The starting design is a nanobody that sits against a BrnT family toxin, touching it with all three CDR loops and part of its framework. Every structure and binding outcome here is computed, and none is measured.

Target: MNFEWDINKNISNQQKHGITFEEAQSIFDDLSAIIFEDNRFAYGEYRCIIIGQIYLETIQKYILGVVVYTERADTIRIISARKASKQERRLYE

Starting binder: QLQLVESGGGLVQAGGSMRLSCAASRNIADTVAGWHRQAPGKQRELVAKIGSSGDGAADSVKGRFTISRDNTKNTVYLQMNSLKVEDTAVYYCAAADYFEPHNYWGQGTQVTVSS

Co-folded model of the target and the binder:
Amino acid sequence: MNFEWDINKNISNQQKHGITFEEAQSIFDDLSAIIFEDNRFAYGEYRCIIIGQIYLETIQKYILGVVVYTERADTIRIISARKASKQERRLYE
Amino acid sequence: QLQLVESGGGLVQAGGSMRLSCAASRNIADTVAGWHRQAPGKQRELVAKIGSSGDGAADSVKGRFTISRDNTKNTVYLQMNSLKVEDTAVYYCAAADYFEPHNYWGQGTQVTVSS
Repeated sequence: MNFEWDINKNISNQQKHGITFEEAQSIFDDLSAIIFEDNRFAYGEYRCIIIGQIYLETIQKYILGVVVYTERADTIRIISARKASKQERRLYE
Repeated sequence: QLQLVESGGGLVQAGGSMRLSCAASRNIADTVAGWHRQAPGKQRELVAKIGSSGDGAADSVKGRFTISRDNTKNTVYLQMNSLKVEDTAVYYCAAADYFEPHNYWGQGTQVTVSS
């Protein structure tokens, strides 16, 4: 599985949410994750949402996160990553 | 659409071994795949998974169950050793599709461990 992202978005995502896109990749190894279309996508772009466990290197623990991504050929483009809300946690559990 | 078909289940004595197979209708090498199980009256639980960053198993089966895959056959395997009565459950194969976002499940295969 190949991943890509905008480097400036990765930096800002780490500053805002404490999660790097390198760390966010781990959500795609969660067999219990919930995945679905993001119906809010802009024209010409198809986005998906995955709710699942993200391994954070700094604390050496999993957290429940939400990653927004899109498909580029056979590559996953990560757009954003954040901690799951209480409501999103209930969907996962 | 991805189809998953489990095989290899059945009756086995405690302490025995069994291998489950999950055949996928197309290539699943680039996704997470694995096994869940559901015992009577219990919720479905993760057993083992295999993905791009490696494999993992639930604490209750660690050291006894091994997951592997053969990407040339689009097949995922669960080798179950040192089986216990509490391993009795329906075992479900699962795999993700990230591009047509959906989780796919097989119909399940019964594993019964007798004492």

Numbering runs sequentially along each chain, not by an antibody scheme. The binder's Val32, His36, Leu46, Lys49 and Ala94 surround target Leu31, while CDR2 hydrogen-bonds to target Asp29. In CDR3, Tyr98 lies against the target's Met1, Phe28, Ile35, Tyr69 and Ile76, with binder Phe99 and Pro101 resting on the strands nearby. This is our first lead.

## Design 1: S53R, Y98F, H102A

With S53R, Y98F and H102A, the predicted grip tightens. Binder Arg53 replaces a hydrogen bond to target Asp29 with a salt bridge. Binder Phe98 loses the hydroxyl's bond to the target Phe28 backbone but stays in the hydrophobic patch, now reaching Ile50. Either change could help, while Ala102 remains peripheral. All three carry forward.

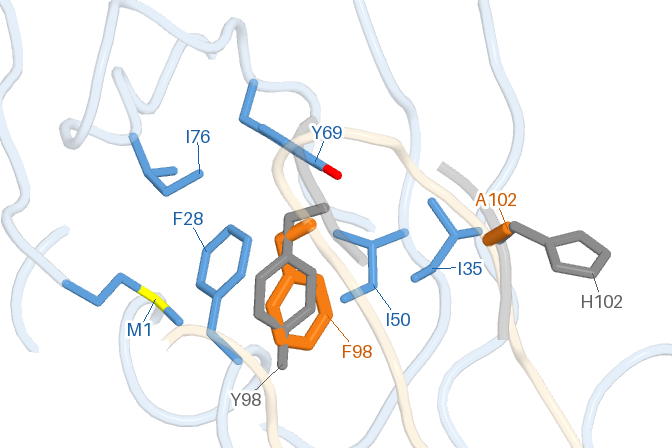
Y98F and H102A, with old side chains gray, new ones orange, and target residues including Phe28, Ile35 and Tyr69 blue. Dashes in these pictures mark polar contacts in a single prediction; the discussion ignores those that don't recur across predictions.

## Design 2: D97F, F98Q, A102Y

The D97F, F98Q, A102Y variant is predicted to bind far more weakly than the current lead. No reliable pose emerges, so we reason from the old contacts. Binder positions 97 and 102 only grazed the target, making polar glutamine in place of the well-packed Phe98 the likeliest cause.

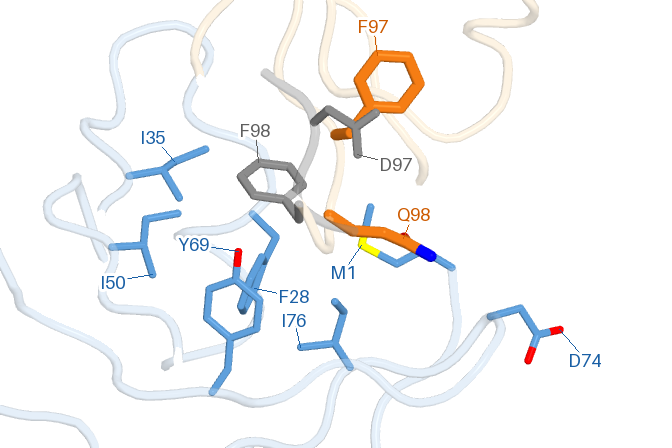
F98Q and D97F, overlaid on the earlier pose near target Phe28, Ile35 and Tyr69.

## Design 3: K49E, F98N, F99S

With K49E, F98N and F99S, modelled binding deteriorates sharply, leaving no dependable pose. Two packed binder rings become small polar groups, and Glu49 would bring negative charge near target Asp29. Any of these could hurt.

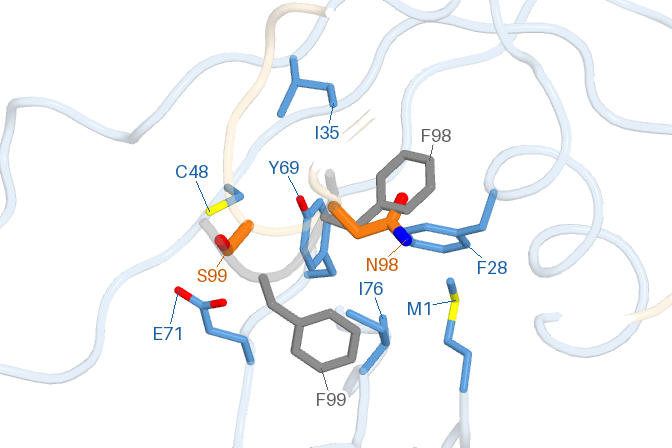
F98N and F99S, overlaid on the earlier pose near target Phe28, Glu71 and Ile76.

## Design 4: S52G, F99W

With S52G and F99W in place, the binder is expected to bind worse. Its position 52 makes little contact either way. Binder Trp99 keeps most of phenylalanine's partners but loses target Met1, and neighbouring Phe98 stops packing against target Tyr69. The larger ring may nudge the loop.

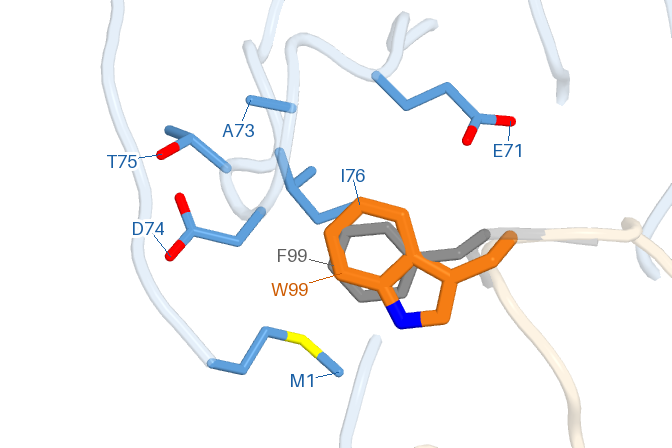
F99W beside target Glu71, Asp74, Thr75 and Ile76.

## Design 5: A33T, S52W

According to the prediction, A33T and S52W make the binder far better at holding the target. Where serine hardly reached, Trp52 covers the target's Met1, Phe3, Gln25 and Asp29 and hydrogen-bonds to its Phe28 backbone. Binder Lys49 also gains a salt bridge to Asp29. Since Thr33, like alanine, only brushes target Leu31, the broad indole probably contributes more. This becomes the current lead.

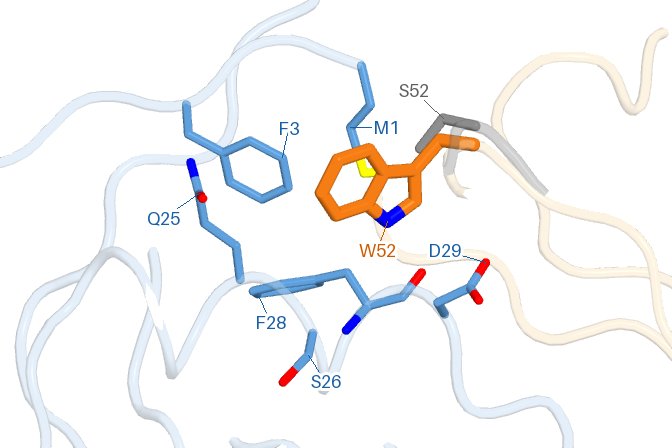
S52W beside target Met1, Phe3, Gln25, Phe28 and Asp29.

## Design 6: G51S, W52S, R53S

With G51S, W52S and R53S, the computed grip loosens. Binder Ser51 and Ser53 both hydrogen-bond to target Asp29, but the tryptophan's packing and the Lys49 salt bridge disappear. Small polar contacts, which compete with water, apparently cannot cover the loss.

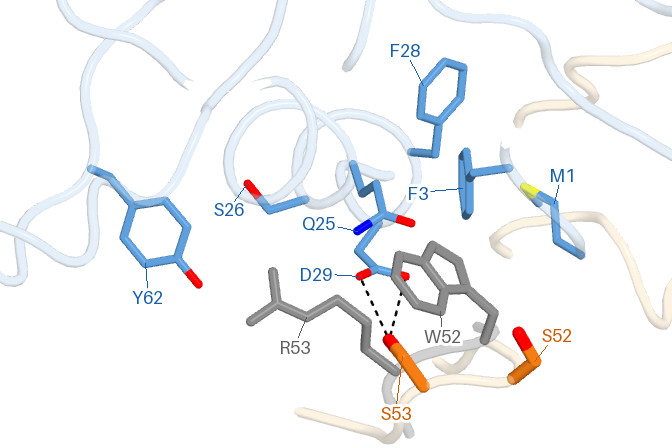
W52S and R53S beside target Met1, Ser26 and Asp29.

## Design 7: G34S, R53K, F99Y

The G34S, R53K, F99Y variant is predicted to bind much more weakly, and its placement is uncertain. Binder Gly34 lies near target Leu31, where a side chain may not fit, and Tyr99 adds a hydroxyl to a packed ring. Without new contacts to inspect, the cause stays open.

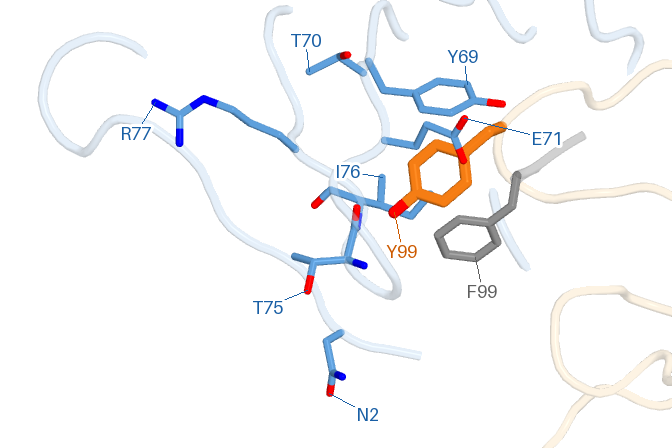
F99Y, overlaid on the earlier pose near target Glu71, Thr75 and Ile76.

## Design 8: A29S, W52D

With A29S and W52D, modelled binding deteriorates. Binder position 29 has no lasting contact before or after. Asp52 hydrogen-bonds to the target Met1 backbone but gives up the indole's packing, the probable cost. The salt bridge to target Asp29 passes from binder Lys49 to Arg53.

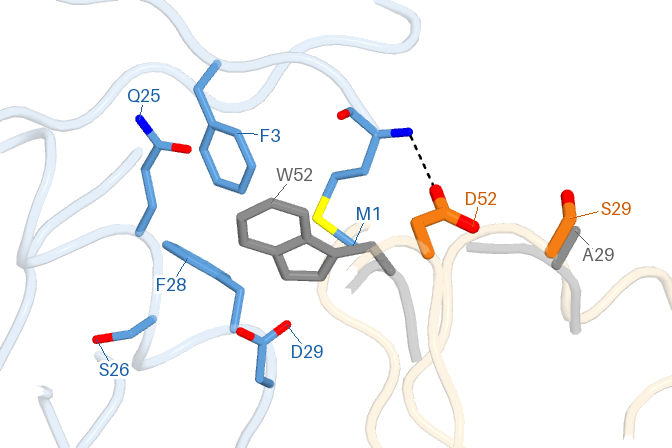
W52D and A29S, shown with target Met1, Phe3 and Asp29.

## Design 9: D30L, G34I, K49G

With D30L, G34I and K49G in place, binding is expected to be far worse, with no trustworthy pose. Binder Asp30 only skimmed target Met1, but removing Lys49 strips away a partner for both target Asp29 and Leu31. Branched Ile34 may also crowd that leucine.

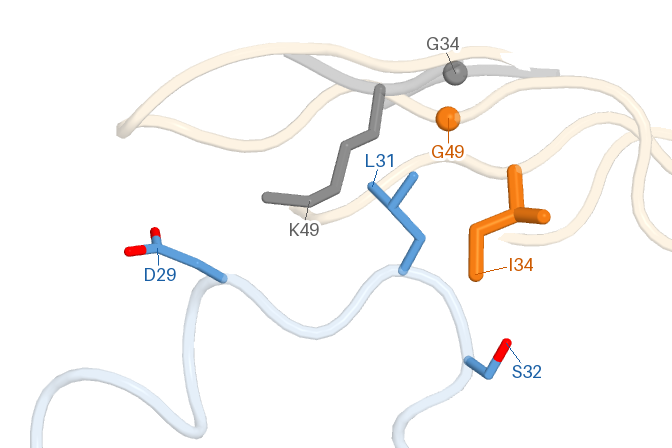
K49G and G34I beside target Asp29, Leu31 and Ser32.

## Design 10: R53N, A102F, N103F

The prediction is that R53N, A102F and N103F make the binder much worse at holding the target. Binder Asn103 hydrogen-bonded to the backbone of target Ala33 and Ile35. Phenylalanine packs there but cannot satisfy those polar groups, which may explain part of the loss. Binder Asn53 still touches target Asp29, Phe102 finds no steady partner, and Trp52 and Phe98 both lose some packing.

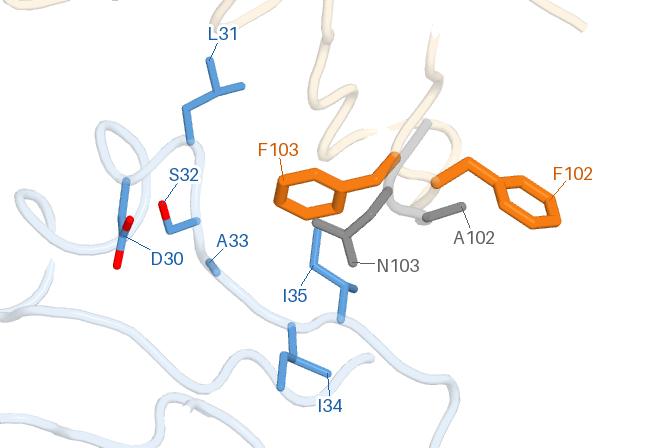
N103F and A102F beside target Leu31, Ala33 and Ile35.

## Design 11: K49N, W52K, F98I

With K49N, W52K and F98I, the predicted grip loosens greatly, and no clear pose remains. The binder loses the lysine that paired with target Asp29, along with two broadly packed rings. Isoleucine is hydrophobic but may lack phenylalanine's reach, though this design cannot separate the effects.

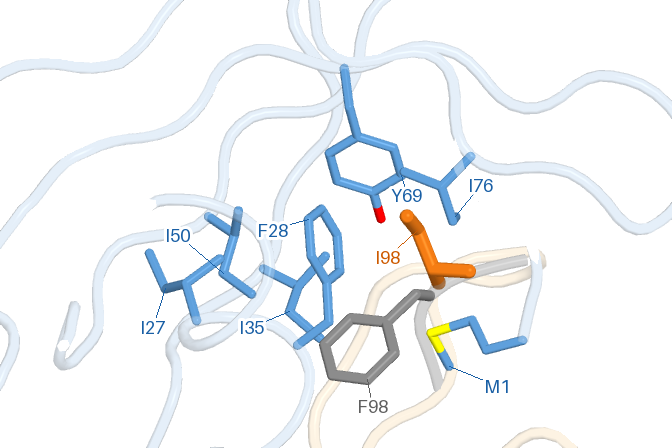
F98I, overlaid on the earlier pose near target Phe28, Ile35, Ile50 and Tyr69.

## Design 12: V32L, G51S, W52D

The V32L, G51S, W52D variant is computed to bind more strongly and becomes the current lead. The longer binder Leu32 adds target Asp30 to its contacts with Asp29 and Leu31, while Ser51 contributes little contact. Binder Asp52 bonds to the target Met1 backbone. Arg53 now covers target Met1 and Phe3, as tryptophan did, and takes over the Asp29 salt bridge from Lys49.

Notice that W52D also appears in design 8, without this extra arginine packing. Its effect seems to depend on its neighbours.

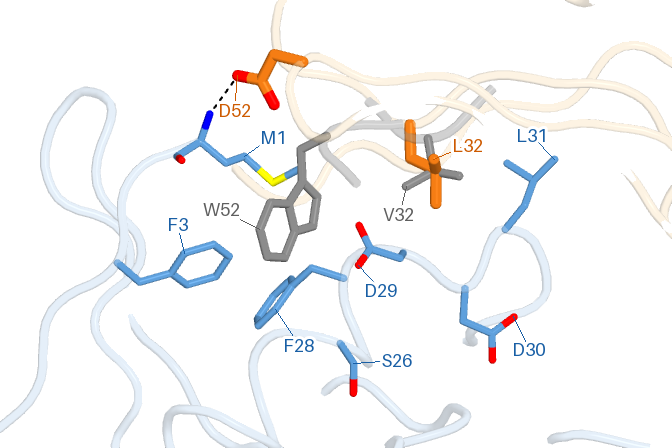
W52D and V32L beside target Met1, Asp29, Asp30 and Leu31.

## Design 13: T31M, A96L, A102K

With T31M, A96L and A102K, modelled binding improves, and all three carry forward. Binder Leu96 packs against target Leu31 and Ile35, which alanine scarcely reached. Filling this hydrophobic gap is the likeliest benefit, since binder positions 31 and 102 still make little or no contact.

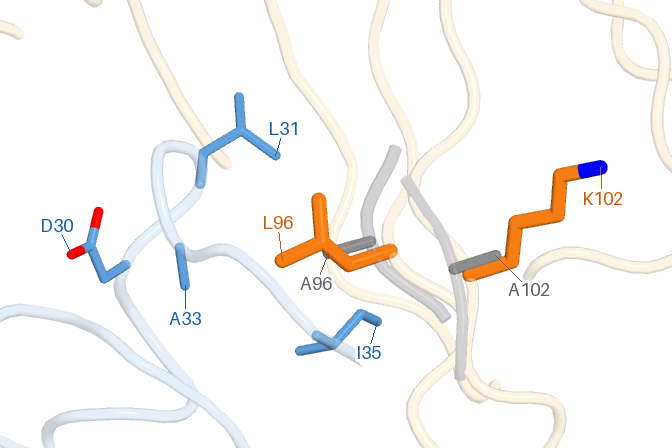
A96L and A102K beside target Leu31, Ala33 and Ile35.

## Design 14: R53S, P101A, K102A

With R53S, P101A and K102A in place, the binder is expected to bind worse. Its Ser53 keeps none of arginine's contacts, and adjacent Asp52 lets go of target Met1, suggesting that the pair work together. Binder Ala101 loses proline's packing against target Ile35 and Glu37, while position 102 stays marginal.

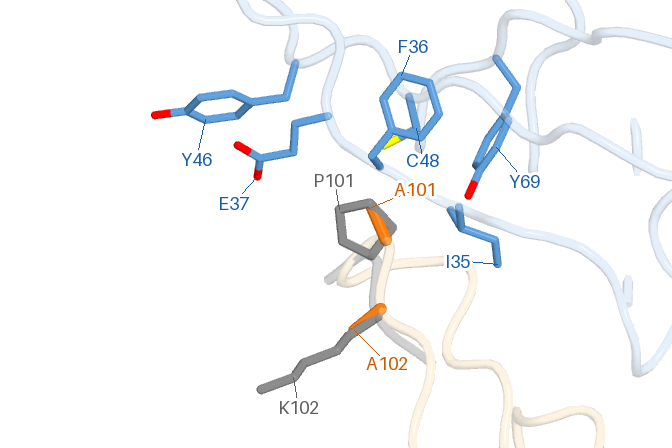
P101A and K102A beside target Ile35, Phe36, Glu37 and Cys48.

## Design 15: S51M, D52F, L96T

According to the prediction, S51M, D52F and L96T leave the binder far worse at holding the target. Its Met51 touches target Asp29, and Phe52 meets target Met1 and Phe28. However, binder Arg53 loses its packing, perhaps crowded out by these bulkier neighbours. The shorter Thr96 also reopens the gap beside target Leu31 and Ile35.

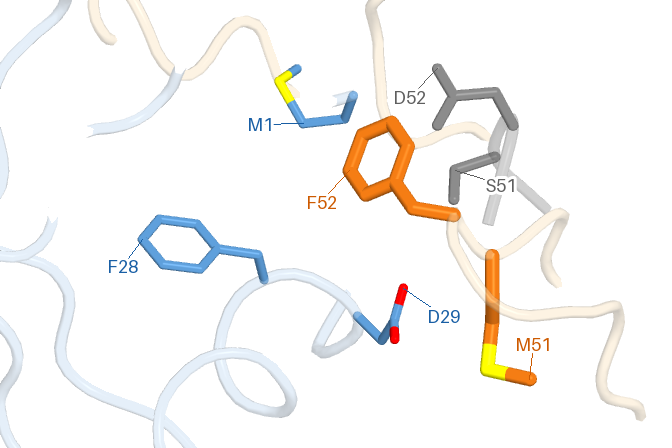
D52F and S51M beside target Met1, Phe28 and Asp29.

## Design 16: G34A, R53L

With G34A and R53L, the computed grip loosens sharply, with no convincing pose. Leucine cannot reproduce arginine's salt bridge to target Asp29 or its hydrogen bond to target Gln25. Even a methyl group at binder position 34 may also crowd target Leu31.

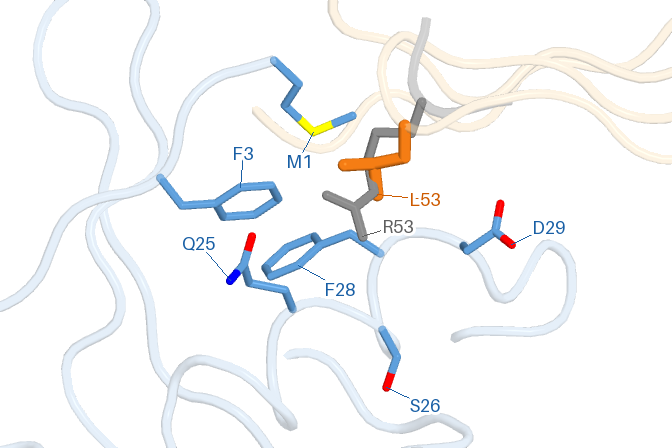
R53L, overlaid on the earlier pose near target Met1, Phe3, Gln25 and Asp29.

## What this target wants

Design 13 is the best overall, predicted to bind far better than the start. It carries T31M, V32L, A33T, G51S, S52D, S53R, A96L, Y98F and H102K.

Final binder: QLQLVESGGGLVQAGGSMRLSCAASRNIADMLTGWHRQAPGKQRELVAKISDRGDGAADSVKGRFTISRDNTKNTVYLQMNSLKVEDTAVYYCAALDFFEPKNYWGQGTQVTVSS

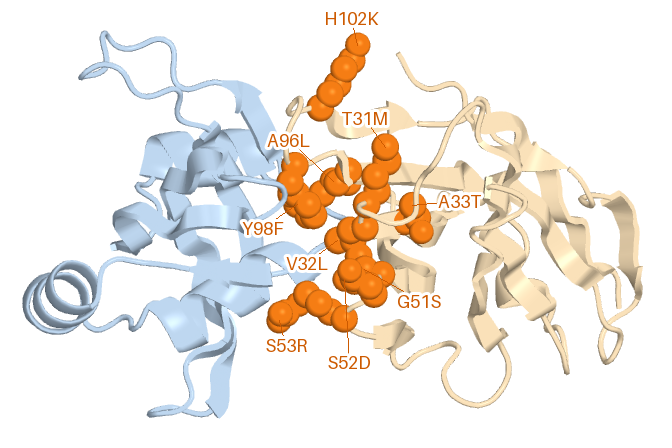
The final complex, with the target pale blue, the binder pale orange, and side chains that differ from the start as orange spheres.

The predictions favor hydrophobic cover for target Leu31 and Ile35, with binder leucines at 32 and 96 adding to the framework contacts. In CDR3, they favor phenylalanines at 98 and 99, proline at 101, and Asn103 to bond with the target backbone.

Around target Asp29, they favor positive charge from binder Lys49 and Arg53. The nearby target Met1 and Phe3 can be covered either by binder Trp52 or, as in the best design, by Arg53 beside Asp52.

They disfavor polar replacements for binder Phe98, larger rings at 99, loss of Lys49, and any side chain at Gly34. Each was tried only alongside other mutations, so treat these as cautions whose individual costs remain unknown.